# Side-chain swaps in a minibinder against a DUF2480 family protein

The target was a DUF2480 family protein from Flavobacteriales.

Target sequence: MIENKIAKSGLETIDVGVFYDSTQKNSIDIKNWLFQEMIIKEKDFKQHLEEHDWSQYENTYVCYYSSVDAIIPNWAWLMIANKLQGNCKRYYNGTPEQFNEILFSEHIQAFDTSPFDSKRVLIKGCGDKEIPSSAFSMLAERLFPTVKSLMFGEACSNVPIYKQKKS

Starting minibinder: MTEYERILQMFDDFEEMKKRQAERELRRIERDADGGNRRRLIEEALRRHEELMARIARARRIYIAEN

Backbone model:
Amino acid sequence: MIENKIAKSGLETIDVGVFYDSTQKNSIDIKNWLFQEMIIKEKDFKQHLEEHDWSQYENTYVCYYSSVDAIIPNWAWLMIANKLQGNCKRYYNGTPEQFNEILFSEHIQAFDTSPFDSKRVLIKGCGDKEIPSSAFSMLAERLFPTVKSLMFGEACSNVPIYKQKKS
Amino acid sequence: MTEYERILQMFDDFEEMKKRQAERELRRIERDADGGNRRRLIEEALRRHEELMARIARARRIYIAEN
Repeated sequence: MIENKIAKSGLETIDVGVFYDSTQKNSIDIKNWLFQEMIIKEKDFKQHLEEHDWSQYENTYVCYYSSVDAIIPNWAWLMIANKLQGNCKRYYNGTPEQFNEILFSEHIQAFDTSPFDSKRVLIKGCGDKEIPSSAFSMLAERLFPTVKSLMFGEACSNVPIYKQKKS
Repeated sequence: MTEYERILQMFDDFEEMKKRQAERELRRIERDADGGNRRRLIEEALRRHEELMARIARARRIYIAEN
């Protein structure tokens, strides 16, 4: 009887960490291909692209970006994309942090919330994963129309967020 | 236009872009900063800009010496 109180209460727990995409990730910071970390020398840049081992990215996600504030022409970004095409699972022109947010958004938007209809739901985050704060809000947005209540934290130490009104 | 001339123009363009960004930052600070922090924020922005201008000048000299 006591061990069934949580199951009978209709409490469901969602760890936001389950939305983390565990696919191996790589990144290319192009600052090392810039002259003085400021400009592209076209011939040097093209030589870097030809010498780079693109096959190392097989079956991974690759972000490519500049960590320095430089004028990077669009053709340079497109040449990198061309090299990545067919050499990795997915590529993204942006920082790893930006890409992580996109991946969480995609997984949360695909999530089937119907099992949580009229349930009391507890949301928590796994401390060993890079979970952007936006992921919590995205998940809550999906749940608000469906759940009886929403809490954040652990079952015995939580913060109430939402409670459905009685009609 | 030769590659040498194009690269020198790219340094000019980068320098001009950064000068405009610095001017906008200074105007934003003067408009929006808390009076207690305004002077400090302006001084920090000017210091960063001077350091960047020195870096650009050095990079231009290196390029010229190599070509």

All structures and effects on binding described here were computed, not measured.

## 1. Tyr63→Gln

The first candidate, Tyr63→Gln in the binder's second helix, ranked higher than the starting design. Tyrosine had rested against target Phe35 and Lys41, whereas glutamine hydrogen-bonded to Lys41, suggesting that a flexible polar partner suited this lysine. The candidate became the template for further swaps.

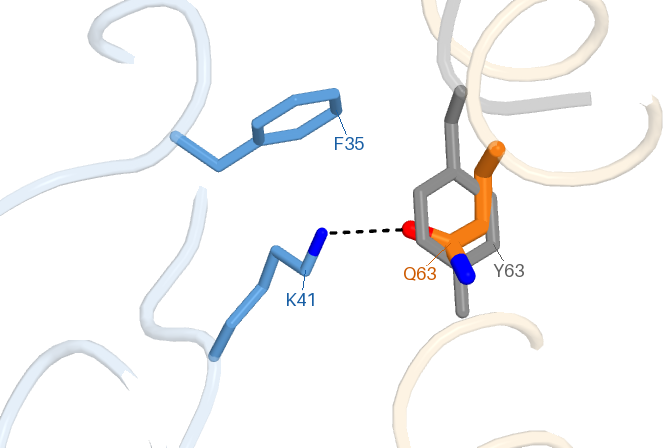
Tyr63→Gln beside target Phe35 and Lys41, with the old side chain gray, the new one orange and target residues blue. Each close-up shows one of several predicted models, with close polar atoms joined by dashes; the text counts only contacts that most of the models share.

## 2. Ile56→Leu

With Ile56→Leu in the second helix, the modelled interaction got weaker. Both isomers lay against target Met38, so the contacts did not explain the difference. The template kept isoleucine.

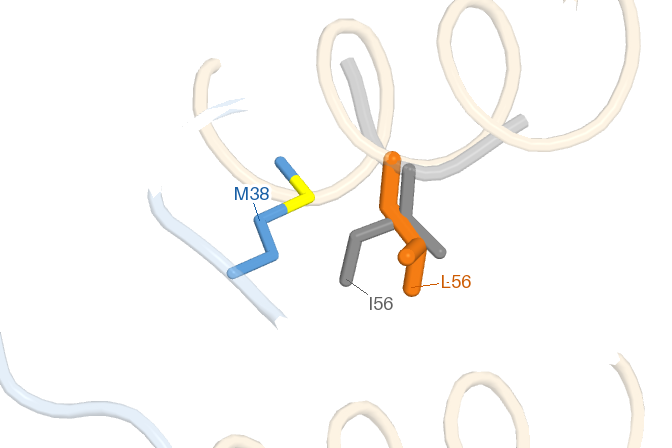
Ile56→Leu beside target Met38.

## 3. Met17→Ile

Met17→Ile, in the first helix, ranked lower and was dropped. Methionine had reached target Asp69 and Ile71, but the shorter, branched isoleucine met only Ile71. Binder Gln21 also lost its hydrogen bond to Asp69, so a looser hold on that aspartate may have been the cost.

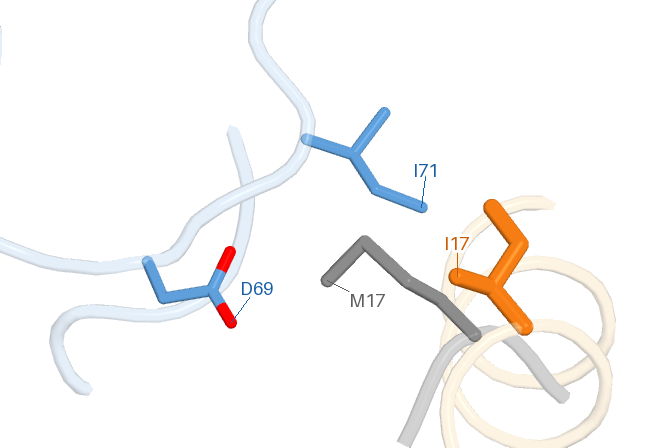
Met17→Ile with target Asp69 and Ile71.

## 4. Lys18→Arg and Arg55→Ser

Pairing Lys18→Arg in the first helix with Arg55→Ser in the second weakened the modelled interaction. Lysine had made a salt bridge with target Asp69 and a hydrogen bond to its backbone; arginine, despite the same charge, hardly reached it. Serine gave up most of Arg55's contact with target Met38. Either loss could have mattered, and neither swap was kept.

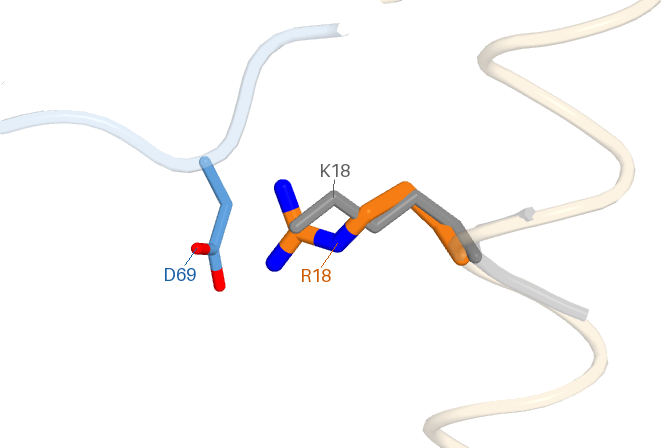
Lys18→Arg near target Asp69.

## 5. Phe14→Met

The candidate carrying Phe14→Met ranked far below the template and was discarded. The ring had projected from the first helix onto target Met38 and Ala70. With methionine, no reliable binding arrangement was predicted, which suggested that a broad, rigid side chain helped seat the binder.

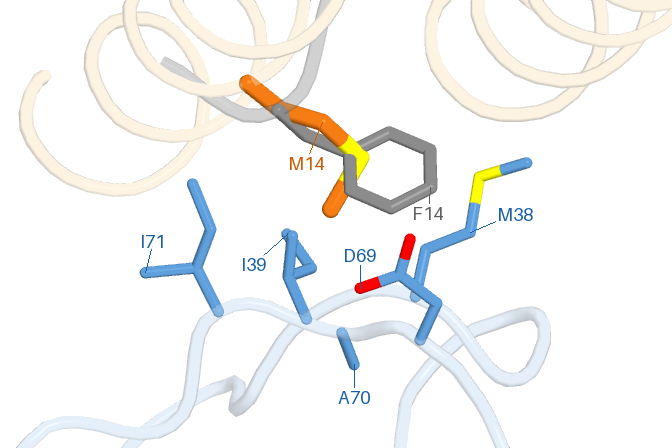
Phe14→Met among target Met38, Ile39, Asp69, Ala70 and Ile71.

## 6. Lys18→Ile

Lys18→Ile gave a weaker modelled interaction, and lysine stayed. Isoleucine could supply neither the salt bridge nor the backbone hydrogen bond to target Asp69, and it found no lasting contact. Binder Gln21's hydrogen bond to Asp69 vanished too. This acidic site appeared to favor a charged, hydrogen-bonding partner.

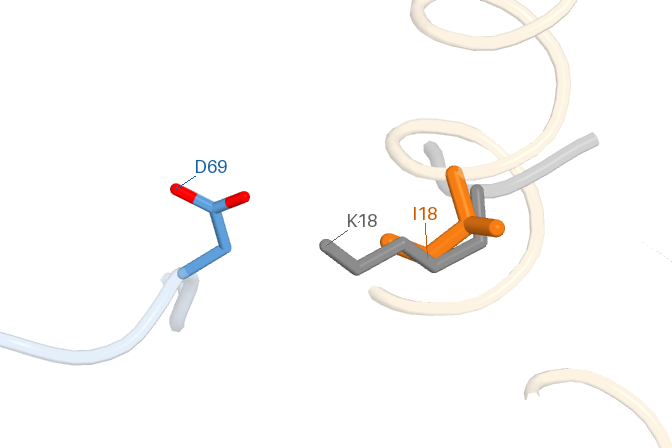
Lys18→Ile near target Asp69.

## 7. Met10→Tyr

Met10→Tyr, in the first helix, ranked lower and was set aside. Tyrosine lay against target Ile39 and Ile40 just as methionine had. Its bulk may have fitted less comfortably, but the contacts showed no clear cause.

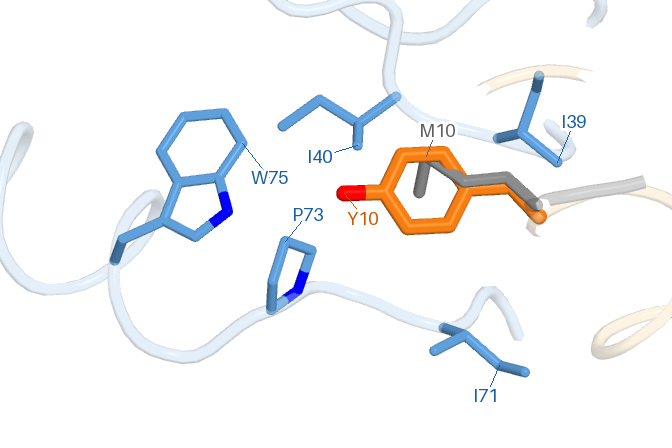
Met10→Tyr with target Ile39, Ile40, Ile71, Pro73 and Trp75.

## 8. Phe11→Met

The modelled interaction grew stronger with Phe11→Met in the first helix. Methionine preserved the ring's contacts with target Phe35 and Ile39. Binder Phe14 now reached target Ile71 and binder Ala59 met target Phe35 and Met38, although binder Met10 left target Ile40. A slimmer, more pliable side chain may have let both helices settle closer. This candidate became the template.

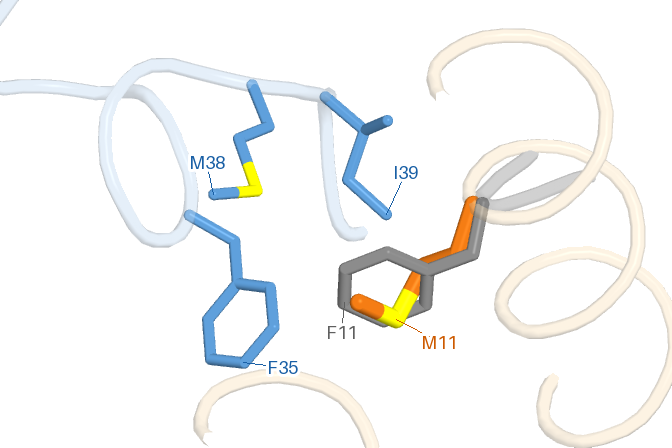
Phe11→Met beside target Phe35, Met38 and Ile39.

## 9. Ile62→Asn

Ile62→Asn, in the second helix, ranked far lower and was rejected. Isoleucine had offered a nonpolar surface to target Phe35, whereas the asparagine candidate could not be placed on the target with confidence. A small polar amide was probably a poor cover for that aromatic ring.

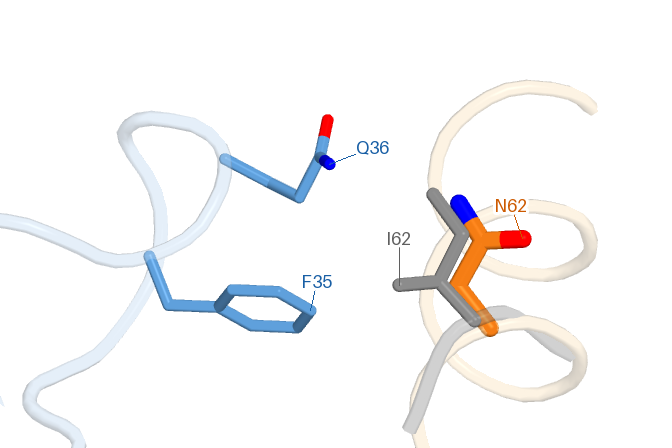
Ile62→Asn near target Phe35 and Gln36.

## 10. Met10→Ala and Ile56→Leu

Together, Met10→Ala and Ile56→Leu strengthened the modelled interaction. Alanine gave up methionine's contact with target Ile39 and only grazed Ile71, while leucine stayed on target Met38. Binder Ile7 now met Ile39, binder Met11 reached Ile71, and binder Phe14 extended to target Asp69. Binder Glu3 lost its contacts with target Lys43, including a salt bridge.

Less bulk at position 10 may have made room for these adjustments. Leucine alone had ranked lower on an earlier template, but alanine was never tested alone, so the gain belonged to the pair. Both swaps entered the template.

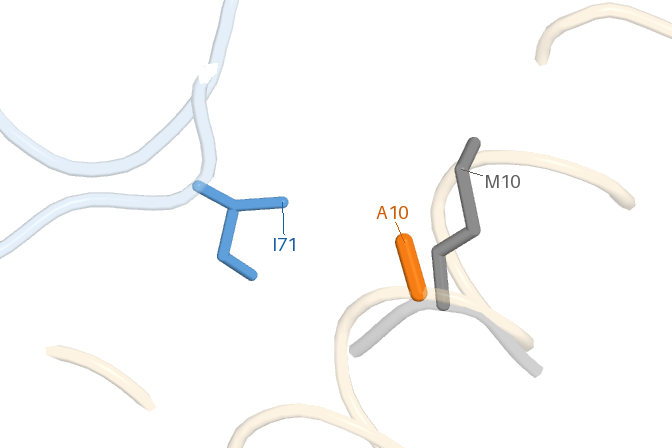
Met10→Ala near target Ile71, with the old binder laid onto the new pose.

## 11. Arg55→Glu

Reversing a charge with Arg55→Glu lowered the ranking. In this template, arginine lay along target Met38 and donated hydrogen bonds to the backbone of target Glu37 and Asp69. Glutamate could not donate such bonds and only brushed Met38. The binder shifted on the target, and the swap was not kept.

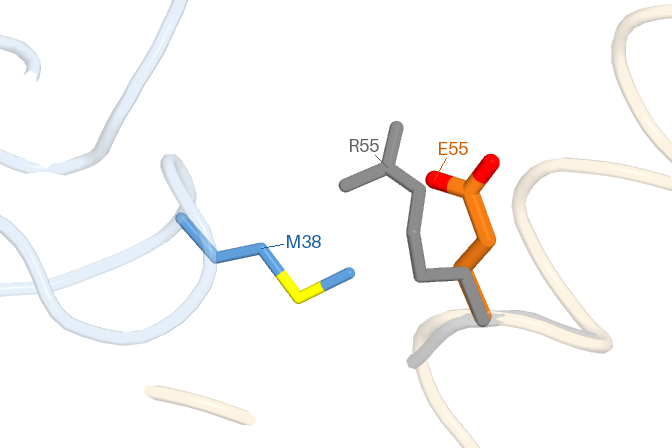
Arg55→Glu near target Met38, with the old binder laid onto the new pose.

## 12. Lys19→His

Lys19→His left the modelled interaction essentially unchanged. Neither side chain at this first-helix position made a persistent contact with the target, which probably explained the tolerance. The template retained lysine.

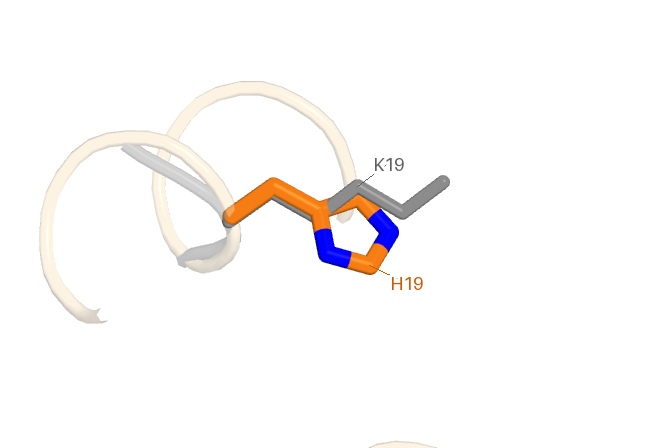
Lys19→His, with no target residue close enough to be drawn.

## 13. Ile62→Met

The Ile62→Met candidate ranked about level with the template and did not replace it. Methionine covered target Phe35 and Gln36 as isoleucine had, and binder Ala59 also touched Gln36. Set beside the asparagine result, this suggested that nonpolar character mattered more here than exact shape.

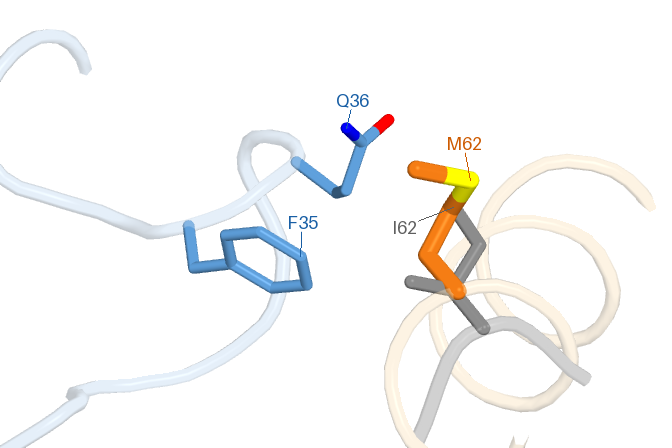
Ile62→Met beside target Phe35 and Gln36.

## 14. Glu3→Ser

With Glu3→Ser, near the start of the first helix, the modelled interaction became much weaker. Glutamate had hydrogen-bonded to the backbone of target Glu42, despite their like charges. The short serine made no stable contact, and binder Ile7 and Gln63 both lost touch with target Ile39. Glu3, which was retained, seemed to pin down this end of the interface.

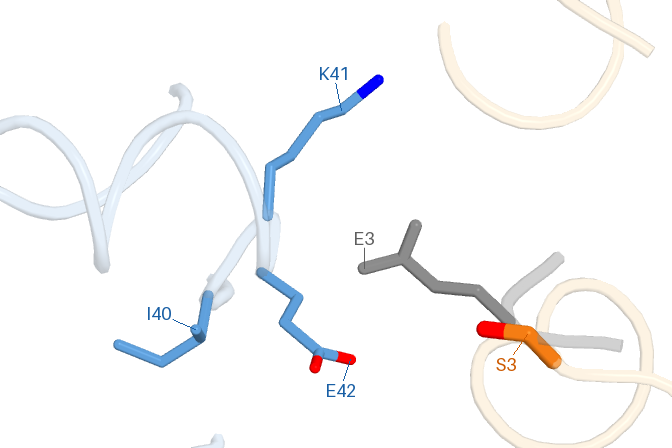
Glu3→Ser near target Ile40, Lys41 and Glu42.

## 15. Arg55→Asp

Arg55→Asp ranked lower and was dropped. Like glutamate, aspartate forfeited the backbone hydrogen bonds to target Glu37 and Asp69 and scarcely met Met38. Binder Ile7, Met11 and Phe14 each lost a contact as well. Binder Glu3 regained its salt bridge with target Lys43, evidently without making up the difference.

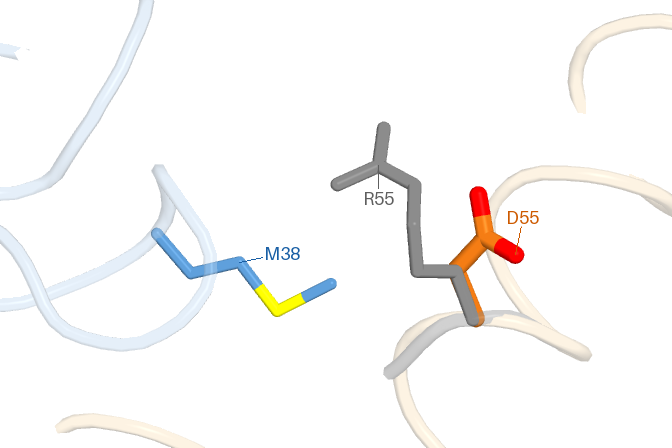
Arg55→Asp near target Met38, with the old binder laid onto the new pose.

## 16. Leu52→Ile

A weaker modelled interaction followed Leu52→Ile in the second helix, so leucine remained. It had leaned on target Asp69, whereas isoleucine kept no regular contact, and binder Gln63 slipped off target Ile39. Branching closer to the backbone may have left the side chain short of the target.

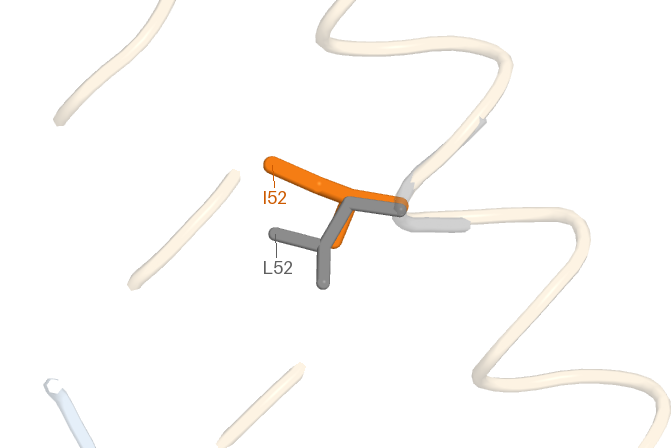
Leu52→Ile, with the old binder laid onto the new pose and no target residue near enough to be drawn.

## 17. Arg55→His

Arg55→His ranked below the template and was not adopted. Histidine stayed against target Met38 and hydrogen-bonded to target Gln36, but lost the bonds to the backbone of Glu37 and Asp69. Binder Phe14 and Leu52 also parted from Asp69. With both acids having fallen short too, arginine's long reach and multiple hydrogen-bond donors appeared to be what suited this site.

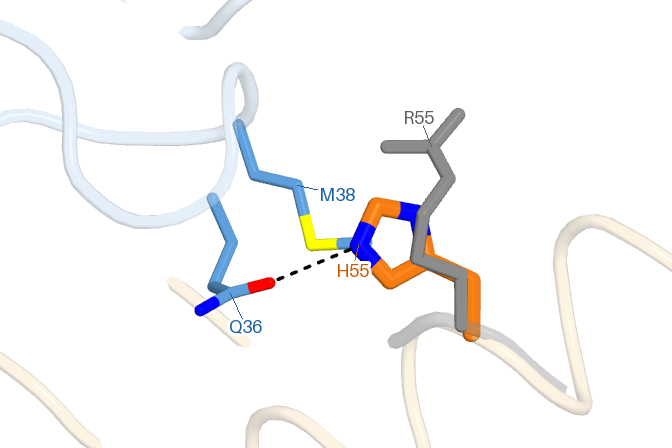
Arg55→His beside target Gln36 and Met38, with the old binder laid onto the new pose.

## 18. Ala10→Glu

Ala10→Glu made the modelled interaction weaker, and alanine was kept. Both residues only skimmed target Ile71, so the contacts offered little explanation. A larger, charged group may have been unwelcome beside this nonpolar surface.

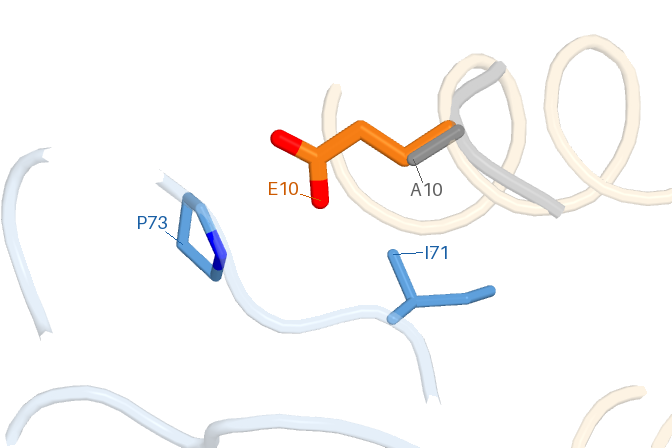
Ala10→Glu near target Ile71 and Pro73.

## The resulting design

The best design was candidate 10, carrying Met10→Ala, Phe11→Met, Ile56→Leu and Tyr63→Gln. It ranked far higher than the starting minibinder, and its interface was predicted with confidence.

Final sequence: MTEYERILQAMDDFEEMKKRQAERELRRIERDADGGNRRRLIEEALRRHEELMARLARARRIQIAEN

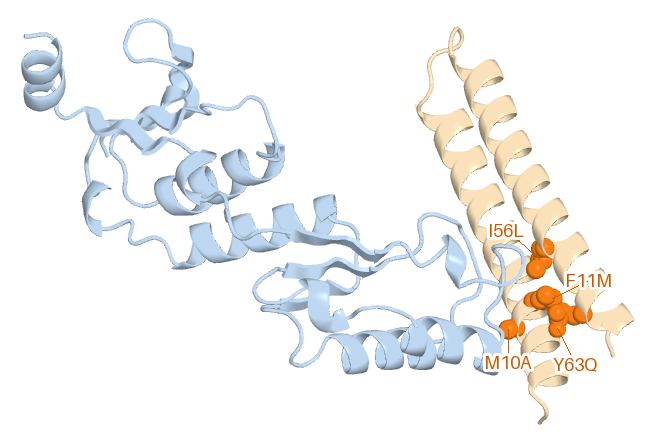
The final complex, with the target pale blue, the binder pale orange and the side chains that differ from the start as orange spheres.

## What the target wanted from a binder

The predictions favored nonpolar cover for the target's loop residues Phe35, Met38, Ile39 and Ile71. The binder supplied it with an aromatic ring at position 14, a flexible methionine at 11, and isoleucine or methionine at 62, supported by Ile7, Leu56 and Ala59. Alanine at 10 was favored in combination with Leu56.

Around that core, the predictions favored long polar side chains. Binder Arg55 bonded to the backbone of target Glu37 and Asp69, and binder Lys18 paired with Asp69, against which binder Leu52 also rested. At the other end, binder Glu3 held the backbone of target Glu42 and binder Glu66 paired with target Lys41. Glutamine was preferred to tyrosine at binder position 63, where it finally lay against target Ile39.

The computed outcomes argued most strongly against losing the binder's ring at 14, placing a small polar residue at 62, or shortening Glu3. They also disfavored acids or histidine at 55, tyrosine or glutamate at 10, and isoleucine at 17, 18 or 52.